The target is a peroxiredoxin from Gammaproteobacteria.

Target sequence: MANKLIIILHNSPWSERPDNLVQPLFQAAAAAAMQFETEIILSGPNINLARRDIAAGIPIHGNDLRTLYDYLQEAVQAGAVIKVCAPPADWQAEDMIPEIEERVGAAYIISEAMDPDAVTLTY

Starting antibody Fv, numbered sequentially along each chain: VH: EVKLEESGGGLVQPGGSMKLSCVASGISFIKYLMSWVRQSPEKGLEWVAEIRDMHHDYATHYAASVKGRFTISRDDSKSSVYLQMNNLRPEDTGIYYCTTRRKSFHRMQYWGQGTSLTVSS VL: DIVLTQSPASLAVSLGQRATISCRASESVQKAGRDKLNWFQQRPGQPPKLLIYAASQLASGVPARFSGSGSGTDFSLNIHPMEEDDTAMYFCQQGKSDVITFGGGTKLEIK

Predicted complex (target, then binder):
């Protein structure tokens, strides 16, 4: 029986329609609260969400009360972990938000996606 | 059902050597970091060594008290982890547990029943 | 190395009452926005069993009468209501650093 959720944020670019990232982050928070082992993998153009001040600079719902970073933090607070796939080698840990658990590569993503106890949702 | 089974413990004289084995079943072994934790009345639970999975280059880490004397290794094809212990000391006496964790969640979820090691002259 | 100090070393609690065990870390165990602090139960003659991970998350199959709280350096394990089967040793453990450490343990028994 599946007990792990992997959410890959690749196809919904943060710079074009950031509101489209809100639902996957809610899903991650919900899965973690349901005690599923939950990973969020930032991939492709969305690796930039790992940089400081990117998500914090994106207001959601047309006001500055909530930003995309608030949703990322809520998912982590609920128990989800965030990983970044293949960021540029010159990015230092201090250049990234503190919520990034680990840098990973394509082999890691395949290994996790092929886990029979895991379900993968791609956005 | 997940099972971890340790073997190889026993009685050994100071300065001697011993090799512990642990065989895992019921998990996707290649995904797990494998650790040895020992327990004694004097020191309680003490982490000894860890070997990471293939995607973390099988990196190893050791407690200062065993570094240079103990070597952890794994064989993914046999779902097994090993602890080679050299130059044993009386303070190495205890019950040795094999345990698992996944790196991201830092939880030792599965534990074996333990194997006893006594280092005494 | 991160030192974990548990208190009390021994605790006796009446059936149905609340047991509280403390764990204090010598430095913050927070990493990636999460407290890397776990709690284990060890009944006599058995290996440790994971109760709580990430300070407050219940492990699979653990009854809701167990709960964890705290952040940074100060953590508590709470058992309410206390049941006879809860007589055991309890350990906290940190996984923030590559060098894993455990608390000294707390013996919990029925008064």
């Amino acid at each position: 029986m599946a007990n792990k959720l992997i959410i890959i944020l690749h196809n919904s670019p943060w710079s074009e329609r950031p509101d489209n990232l809100v639902q996957p982050l809610f899903q991650a928070a919900a899965a973690a609260a349901m005690q599923f082992e939950t990973e969020i993998i930032l991939s492709g153009p969305n690796i930039n969400l790992a940089r400081r001040d990117i998500a914090a600079g994106i207001p959601i719902h047309g006001n500055d009360l909530r930003t995309l970073y608030d949703y990322l933090q809520e998912a982590v607070q609920a128990g989800a972990v965030i990983k970044v796939c293949a960021p540029p080698a010159d990015w230092q840990a201090e250049d990234m938000i503190p919520e990034i658990e680990e840098r990973v590569g394509a082999a890691y993503i395949i290994s996790e996606a092929m886990d029979p106890d895991a379900v993968t949702l791609t956005y | 059902e997940v099972k971890l089974e340790e073997s190889g413990g026993g009685l050994v004289q100071p300065g001697g050597s011993m090799k512990l084995s642990c065989v895992a079943s019921g998990i996707s072994f290649i995904k797990y970091l494998m650790s040895w934790v020992r327990q004694s009345p004097e020191k309680g639970l003490e982490w000894v060594a860890e070997i990471r999975d293939m995607h973390h280059d099988y990196a190893t880490h050791y407690a200062a008290s065993v570094k240079g004397r103990f070597t952890i290794s794994r064989d993914d094809s046999k779902s097994s982890v090993y602890l080679q212990m050299n130059n044993l000391r009386p303070e190495d006496t205890g019950i040795y547990y094999c345990t698992t964790r996944r790196k991201s969640f830092h939880r030792m979820q599965y534990w074996g029943q333990g194997t006893s090691l006594t280092v005494s002259s | 190395d991160i030192v974990l100090t548990q208190s009390p070393a021994s605790l006796a609690v009446s059936l149905g009452q609340r047991a509280t065990i403390s764990c204090r870390a010598s430095e913050s165990v927070q990493k990636a926005g999460r407290d890397k602090l776990n709690w284990f139960q060890q009944r006599p003659g058995q290996p440790p069993k994971l109760l709580i991970y990430a300070a407050s998350q219940l492990a699979s199959g653990v009854p809701a009468r167990f709960s964890g709280s705290g952040s940074g350096t100060d953590f508590s394990l709470n058992i309410h209501p206390m049941e006879e089967d809860d007589t055991a040793m309890y350990f906290c453990q940190q996984g923030k650093s590559d060098v894993i450490t455990f608390g000294g343990g707390t013996k919990l028994e029925i008064k």

All structures and binding outcomes here are computed predictions, not measurements.

## Candidate 1

Where VH R107→L/VL G33→D/VL R34→F is made, predicted affinity falls steeply. No reliable complex emerges, so only the old contacts can guide us. In the parent, here the starting design, VL R34 hydrogen-bonds to the target backbone at G79 and A80, which a phenylalanine side chain cannot do. VL D33 may also bring an acid close to target E99. The parent is retained.

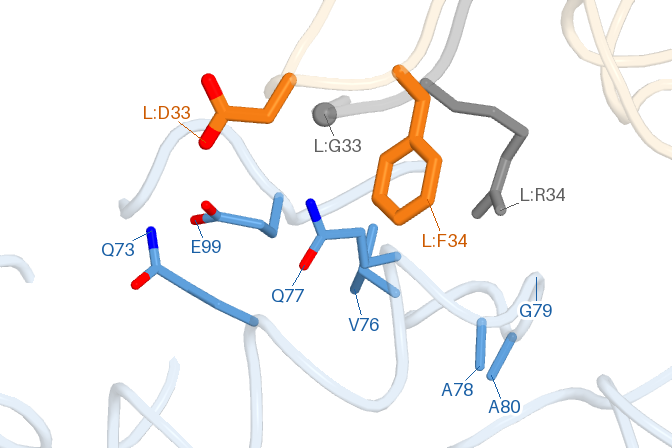
VL R34→F/G33→D laid onto the parent's pose near target V76, G79, A80 and E99, with old side chains gray, new ones orange and target residues blue. Throughout, dashed lines are the polar contacts of just the one model drawn; a bond that most other predictions lack is treated as absent in the text.

## Candidate 2

The VH M108→K/VL G33→S/VL Q57→L variant is predicted to bind more tightly than the parent. VL G33 only grazes the target, whereas serine rests against target E99. The other two replacements make little direct contact. Elsewhere, VH R107 gains a hydrogen bond to the backbone of target Q35, and several salt bridges change. The serine plausibly helps, although its share cannot be separated. This candidate becomes the parent.

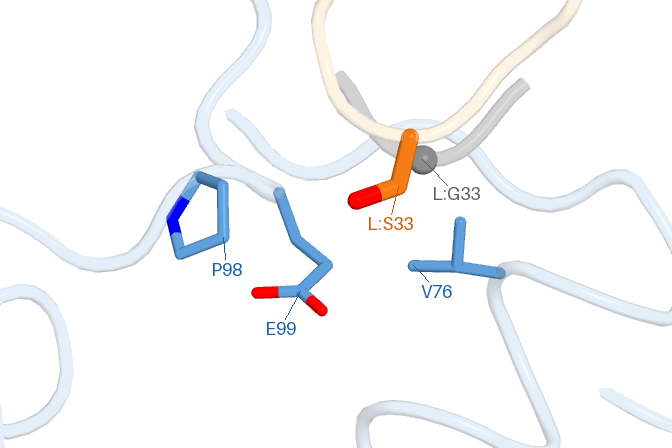
VL G33→S beside target V76, P98 and E99.

## Candidate 3

The predicted effect of VH K31→H/VH R107→N/VL I100→T on binding is favorable. VH K31 bonds to the backbone of target S111 and pairs with D115; histidine lies against both and hydrogen-bonds to E112. VH N107 keeps the bond to target Q35 with a shorter side chain, while VL T100 makes no lasting contact. VH S28 also gains hydrogen bonds to target D115 and D117, suggesting that CDR-H1 fits this acidic stretch better. All three replacements carry forward.

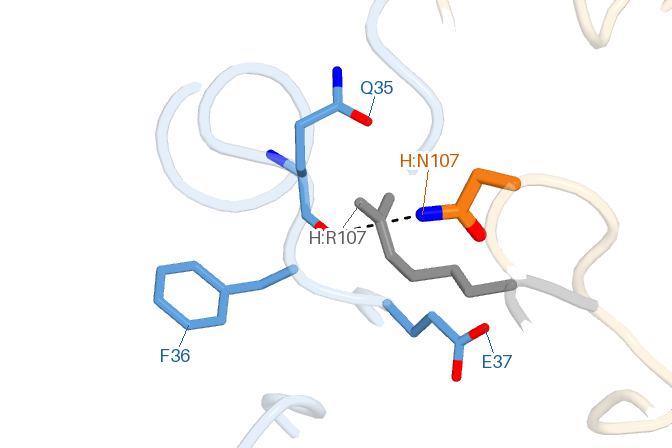
VH R107→N beside target Q35, F36 and E37.

## Candidate 4

With VH R102→N/F105→R/Y110→N, modelled affinity drops sharply. VH R102 forms salt bridges with target E37 and D115, and asparagine holds neither. The pose shifts, and VH R105 takes over several of the old arginine's contacts while abandoning the phenylalanine's packing against target E37, T38 and V81. Moving the charge along the loop apparently cannot substitute for the original pair. The parent stays.

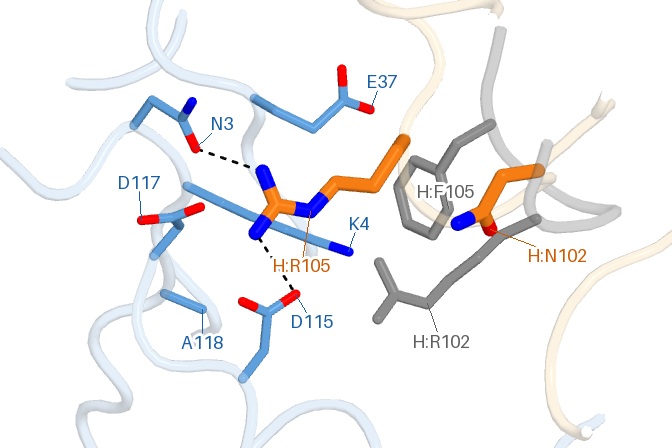
VH F105→R/R102→N near target N3, K4, E37 and D115, with the parent laid onto the new pose.

## Candidate 5

The VH K103→Y/VL Y53→L/VL A59→F variant is expected to bind less tightly than the parent. VH Y103 gains packing against target E102, but VL L53 loses a light touch on target Q35, which VL F59 only brushes. Hydrogen bonds from VH N107 and VL R34 to the target backbone also disappear, perhaps outweighing the gain. The candidate is set aside.

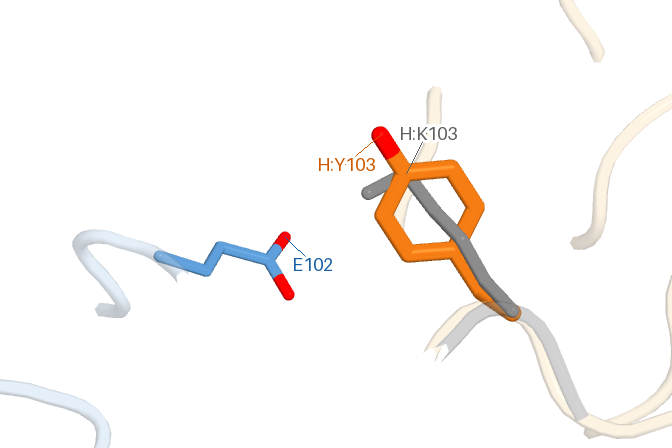
VH K103→Y beside target E102.

## Candidate 6

The computed effect of VL S33→G/R34→T/L57→I is roughly neutral. VL G33 exchanges the serine's contacts with target E99 for a backbone hydrogen bond to Q77. VL T34 gives up the arginine's bonds to the target backbone but leans on V76, and VL Y53 gains a bond to target Q35. Gains and losses seem to balance, showing that the arginine is dispensable in this setting. The parent is unchanged.

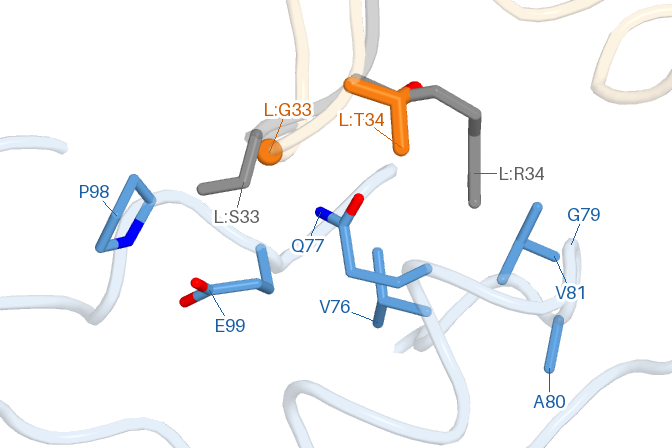
VL R34→T/S33→G near target V76, Q77, A80 and E99.

## Candidate 7

Where VH H55→Y/R102→D is made, predicted affinity plunges. VH D102 pairs with target K4, but it also faces E37 and D115, the acids that arginine attracts. One favorable pairing probably cannot pay for two repulsions. VH Y55 meanwhile shifts its packing from target Y108 to A107 and S111, and VH S28 loses its hydrogen bonds, so charge reversal may not be the only cause. Neither replacement is kept.

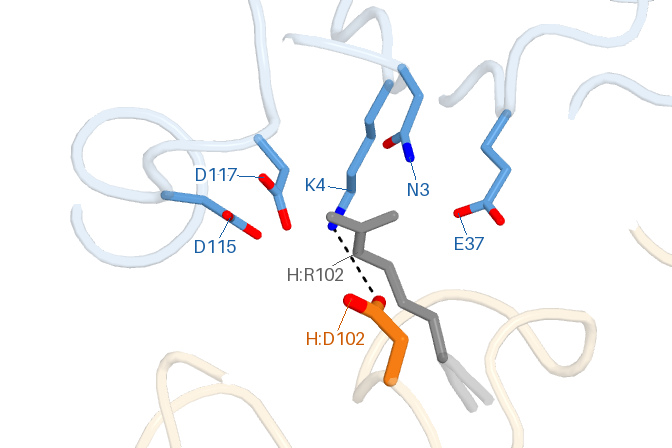
VH R102→D among target K4, E37 and D115.

## Candidate 8

The VH I27→H/S28→F/H55→L variant is predicted to bind far less tightly than the parent, and it has no dependable pose. Phenylalanine lacks the hydroxyl with which VH S28 bonds to target D115 and D117, and a large nonpolar ring probably suits that acidic loop poorly. The packing of VH H55 on target Y108 may suffer too. The parent stands.

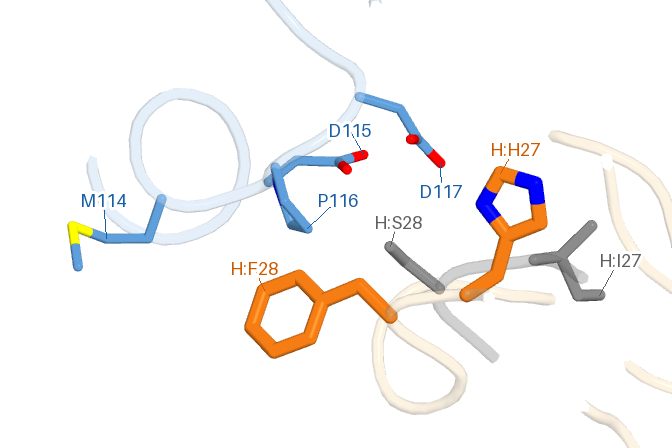
VH S28→F/I27→H near target D115, P116 and D117.

## Candidate 9

The modelled effect of VH R102→P/S104→G/K108→R is strongly detrimental. Proline removes the salt bridges of VH R102, and glycine removes the bond from VH S104 to target K83. VH R108 reaches target N3, E37 and D117, but these contacts do not rescue the candidate. Because proline restricts a backbone and glycine loosens it, CDR-H3 may also change shape. The replacements are dropped.

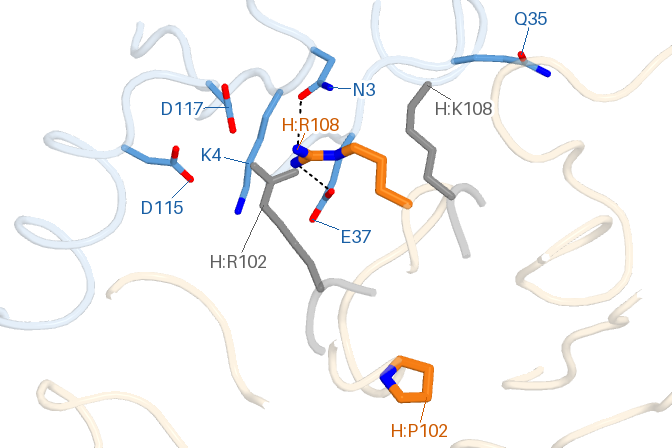
VH K108→R/R102→P near target N3, E37, D115 and D117.

## Candidate 10

With VH Y32→R/VH Y110→F/VL R34→P, expected affinity falls a long way. VH R32 gains a salt bridge to target E37, while VH R102 leaves target N3 and D115 for E39 and E112. VL P34 touches target V76 and Q77 but cannot donate the arginine's hydrogen bonds. Extra salt bridges evidently need not help when established contacts are disturbed. The parent is kept.

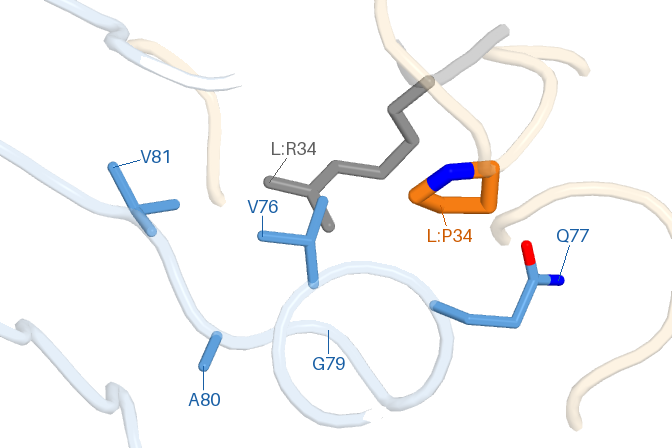
VL R34→P beside target V76, Q77 and A80.

## Candidate 11

The VL A32→D/R34→F variant is predicted to bind much more weakly than the parent, with no convincing complex. VL A32 sits against target E99 and E101, where aspartate would likely be repelled. Phenylalanine again removes the hydrogen-bonding side chain of VL R34. As in candidate 1, it arrives with a new acid, so the two causes cannot be separated. Both replacements are discarded.

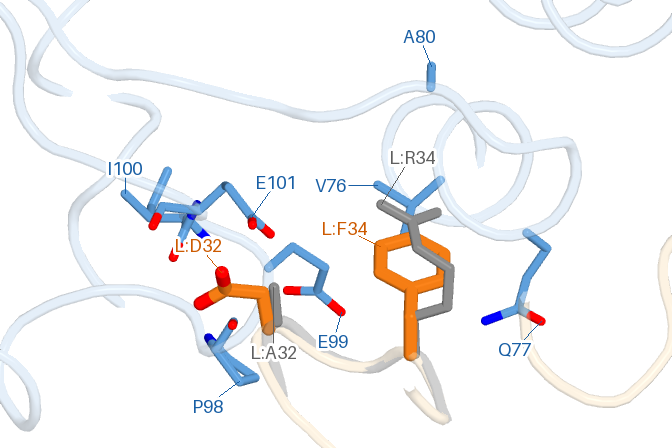
VL R34→F/A32→D laid onto the parent's pose near target V76, A80, E99 and E101.

## Candidate 12

The predicted effect of VH I30→S/VL R34→K is favorable. VL K34 keeps the hydrogen bond to the backbone of target A80 and now packs against V76. Lysine's amine and flexible hydrocarbon stem seem suited to this double role. VH position 30 has no lasting contact before or after, but neighboring VH S28 gains a backbone hydrogen bond to target D117, so either replacement may contribute. This candidate becomes the parent.

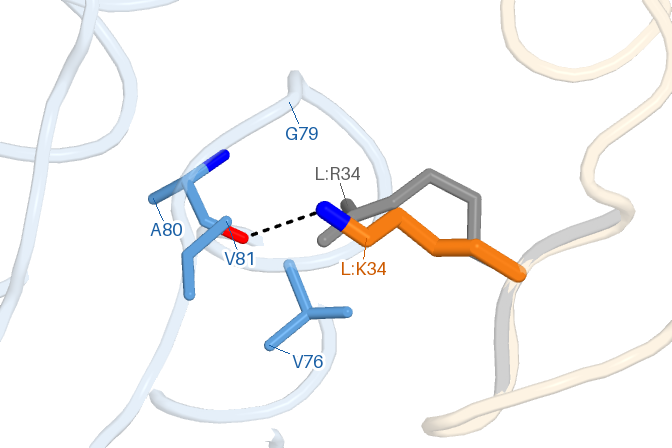
VL R34→K beside target V76, G79 and A80.

## Candidate 13

Where VH S28→G/VH N107→G/VL S60→D is made, computed affinity drops steeply. VH G28 loses the hydrogen bonds to target D115 and D117. VH G107 loses the bond to the backbone of target Q35, and VL D60 only skims that residue, against which serine packs. Weakening two polar anchors at once is the likely cost. The parent remains.

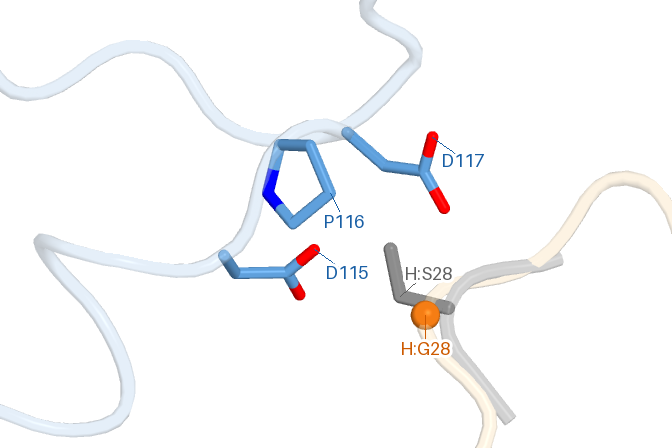
VH S28→G beside target D115, P116 and D117.

## Candidate 14

The VH S28→D/VH S104→N/VL A32→P variant is expected to bind far less tightly than the parent. Without a trustworthy pose, the explanation is tentative. VH D28 would face target D115 and D117 with like charge, VH N104 may fit less well than serine beside target V81 and K83, and proline may distort CDR-L1. None carries forward.

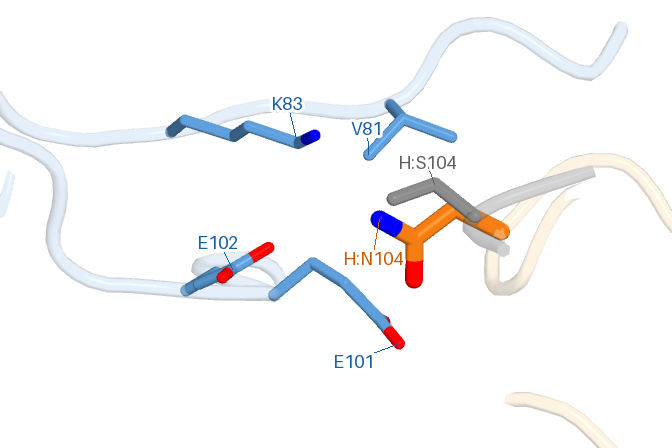
VH S104→N near target V81, K83 and E101.

## Candidate 15

The modelled effect of VH S28→N/R102→G/N107→W is severely detrimental. VH N28, though polar, fails to reproduce the serine's bonds, and VH G102 forfeits the arginine's salt bridges. VH W107 spreads over target Q35, F36 and E37 in place of a hydrogen bond, while VH S104 and F105 lose contacts. Added bulk appears unable to offset these losses. The parent is retained.

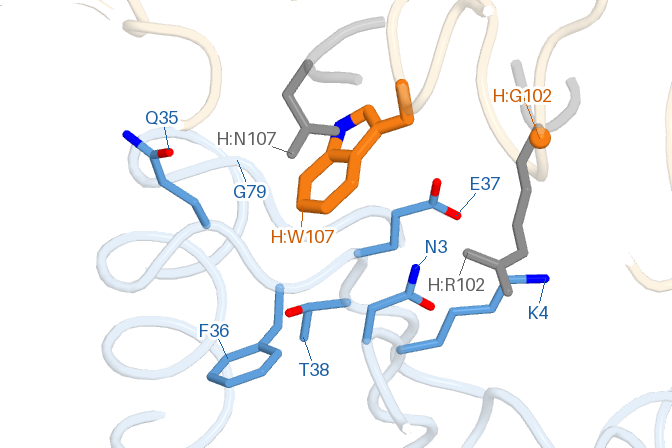
VH R102→G/N107→W near target K4, Q35, F36 and E37.

## Candidate 16

With VH S104→K/VL S33→W, predicted affinity falls sharply, and the binder cannot be placed reliably. VH S104 hydrogen-bonds to target K83, so lysine would bring two positive charges together. VL S33 bonds to target E99 and, through its backbone, Q77; tryptophan may be too large for this spot. Both serines stay.

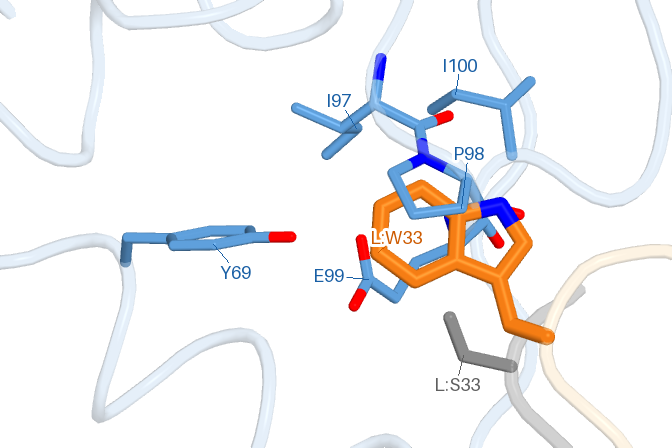
VL S33→W laid onto the parent's pose near target Y69, P98 and E99.

## Candidate 17

The VH F105→H/VH K108→T/VL A59→Q variant is predicted to bind much less tightly than the parent. VH H105 still packs against target E37 and V81, trading T38 for a hydrogen bond to E39. VH T108 bonds to target E37 instead of the Q35 backbone, and VH S104 loses its bond to target K83. These modest exchanges do not explain so large a decline. The candidate is not adopted.

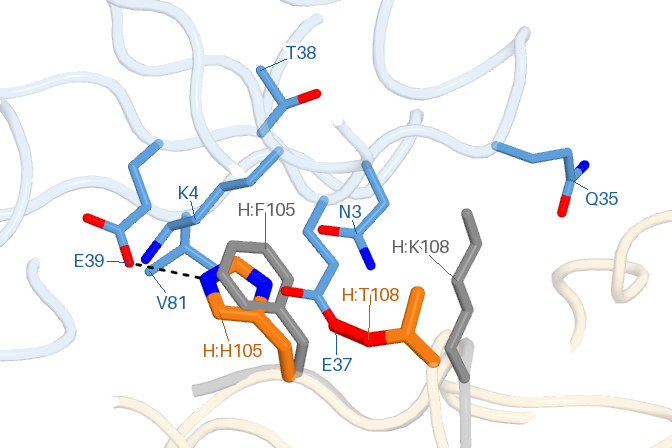
VH F105→H/K108→T near target Q35, E37, E39 and V81.

## What the target favors

Candidate 12 is the best design overall, with a confidently modelled interface and far better predicted binding than the start. It carries VH I30→S/K31→H/R107→N/M108→K and VL G33→S/R34→K/Q57→L/I100→T.

Final sequence: VH: EVKLEESGGGLVQPGGSMKLSCVASGISFSHYLMSWVRQSPEKGLEWVAEIRDMHHDYATHYAASVKGRFTISRDDSKSSVYLQMNNLRPEDTGIYYCTTRRKSFHNKQYWGQGTSLTVSS VL: DIVLTQSPASLAVSLGQRATISCRASESVQKASKDKLNWFQQRPGQPPKLLIYAASLLASGVPARFSGSGSGTDFSLNIHPMEEDDTAMYFCQQGKSDVTTFGGGTKLEIK

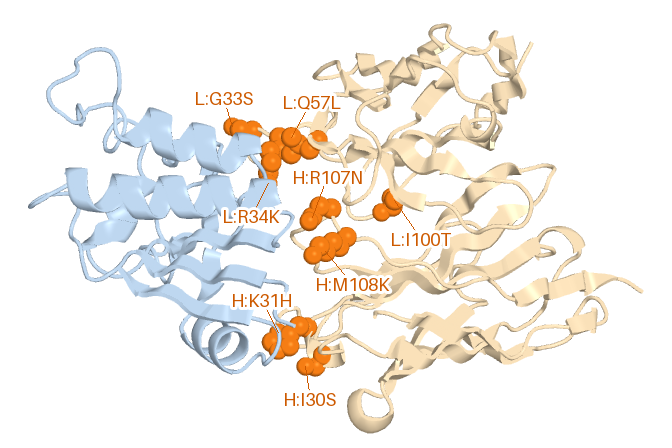
The whole final complex, with the target pale blue, the binder pale orange and side chains that differ from the start as orange spheres.

Because every candidate combines replacements, preferences at single positions are inferences. In VH CDR-H3, the predictions favor arginine at 102 to bridge target E37 and D115, serine at 104 to bond with target K83, and phenylalanine at 105 to cover target E37, T38 and V81. VH N107 and K108 supply hydrogen bonds to the backbone of target Q35. The target's acidic stretch of E112, D115 and D117 is best met by the small hydroxyl side chain of VH S28 and the polar ring of VH H31.

In VL, the predictions favor small, uncharged A32 and S33 against target E99, with VL K36 pairing with target E101. At VL 34, lysine both packs and bonds to the target backbone, although arginine and threonine also appear workable.

The predictions argue against placing acids at VH 28, VH 102, VL 32 or VL 33, all near target carboxylates. They also disfavor bulky rings at VH 28, VL 33 or VL 34, and glycine or proline in place of the VH side chains that anchor the interface. Above all, they favor additions that leave those anchors in place.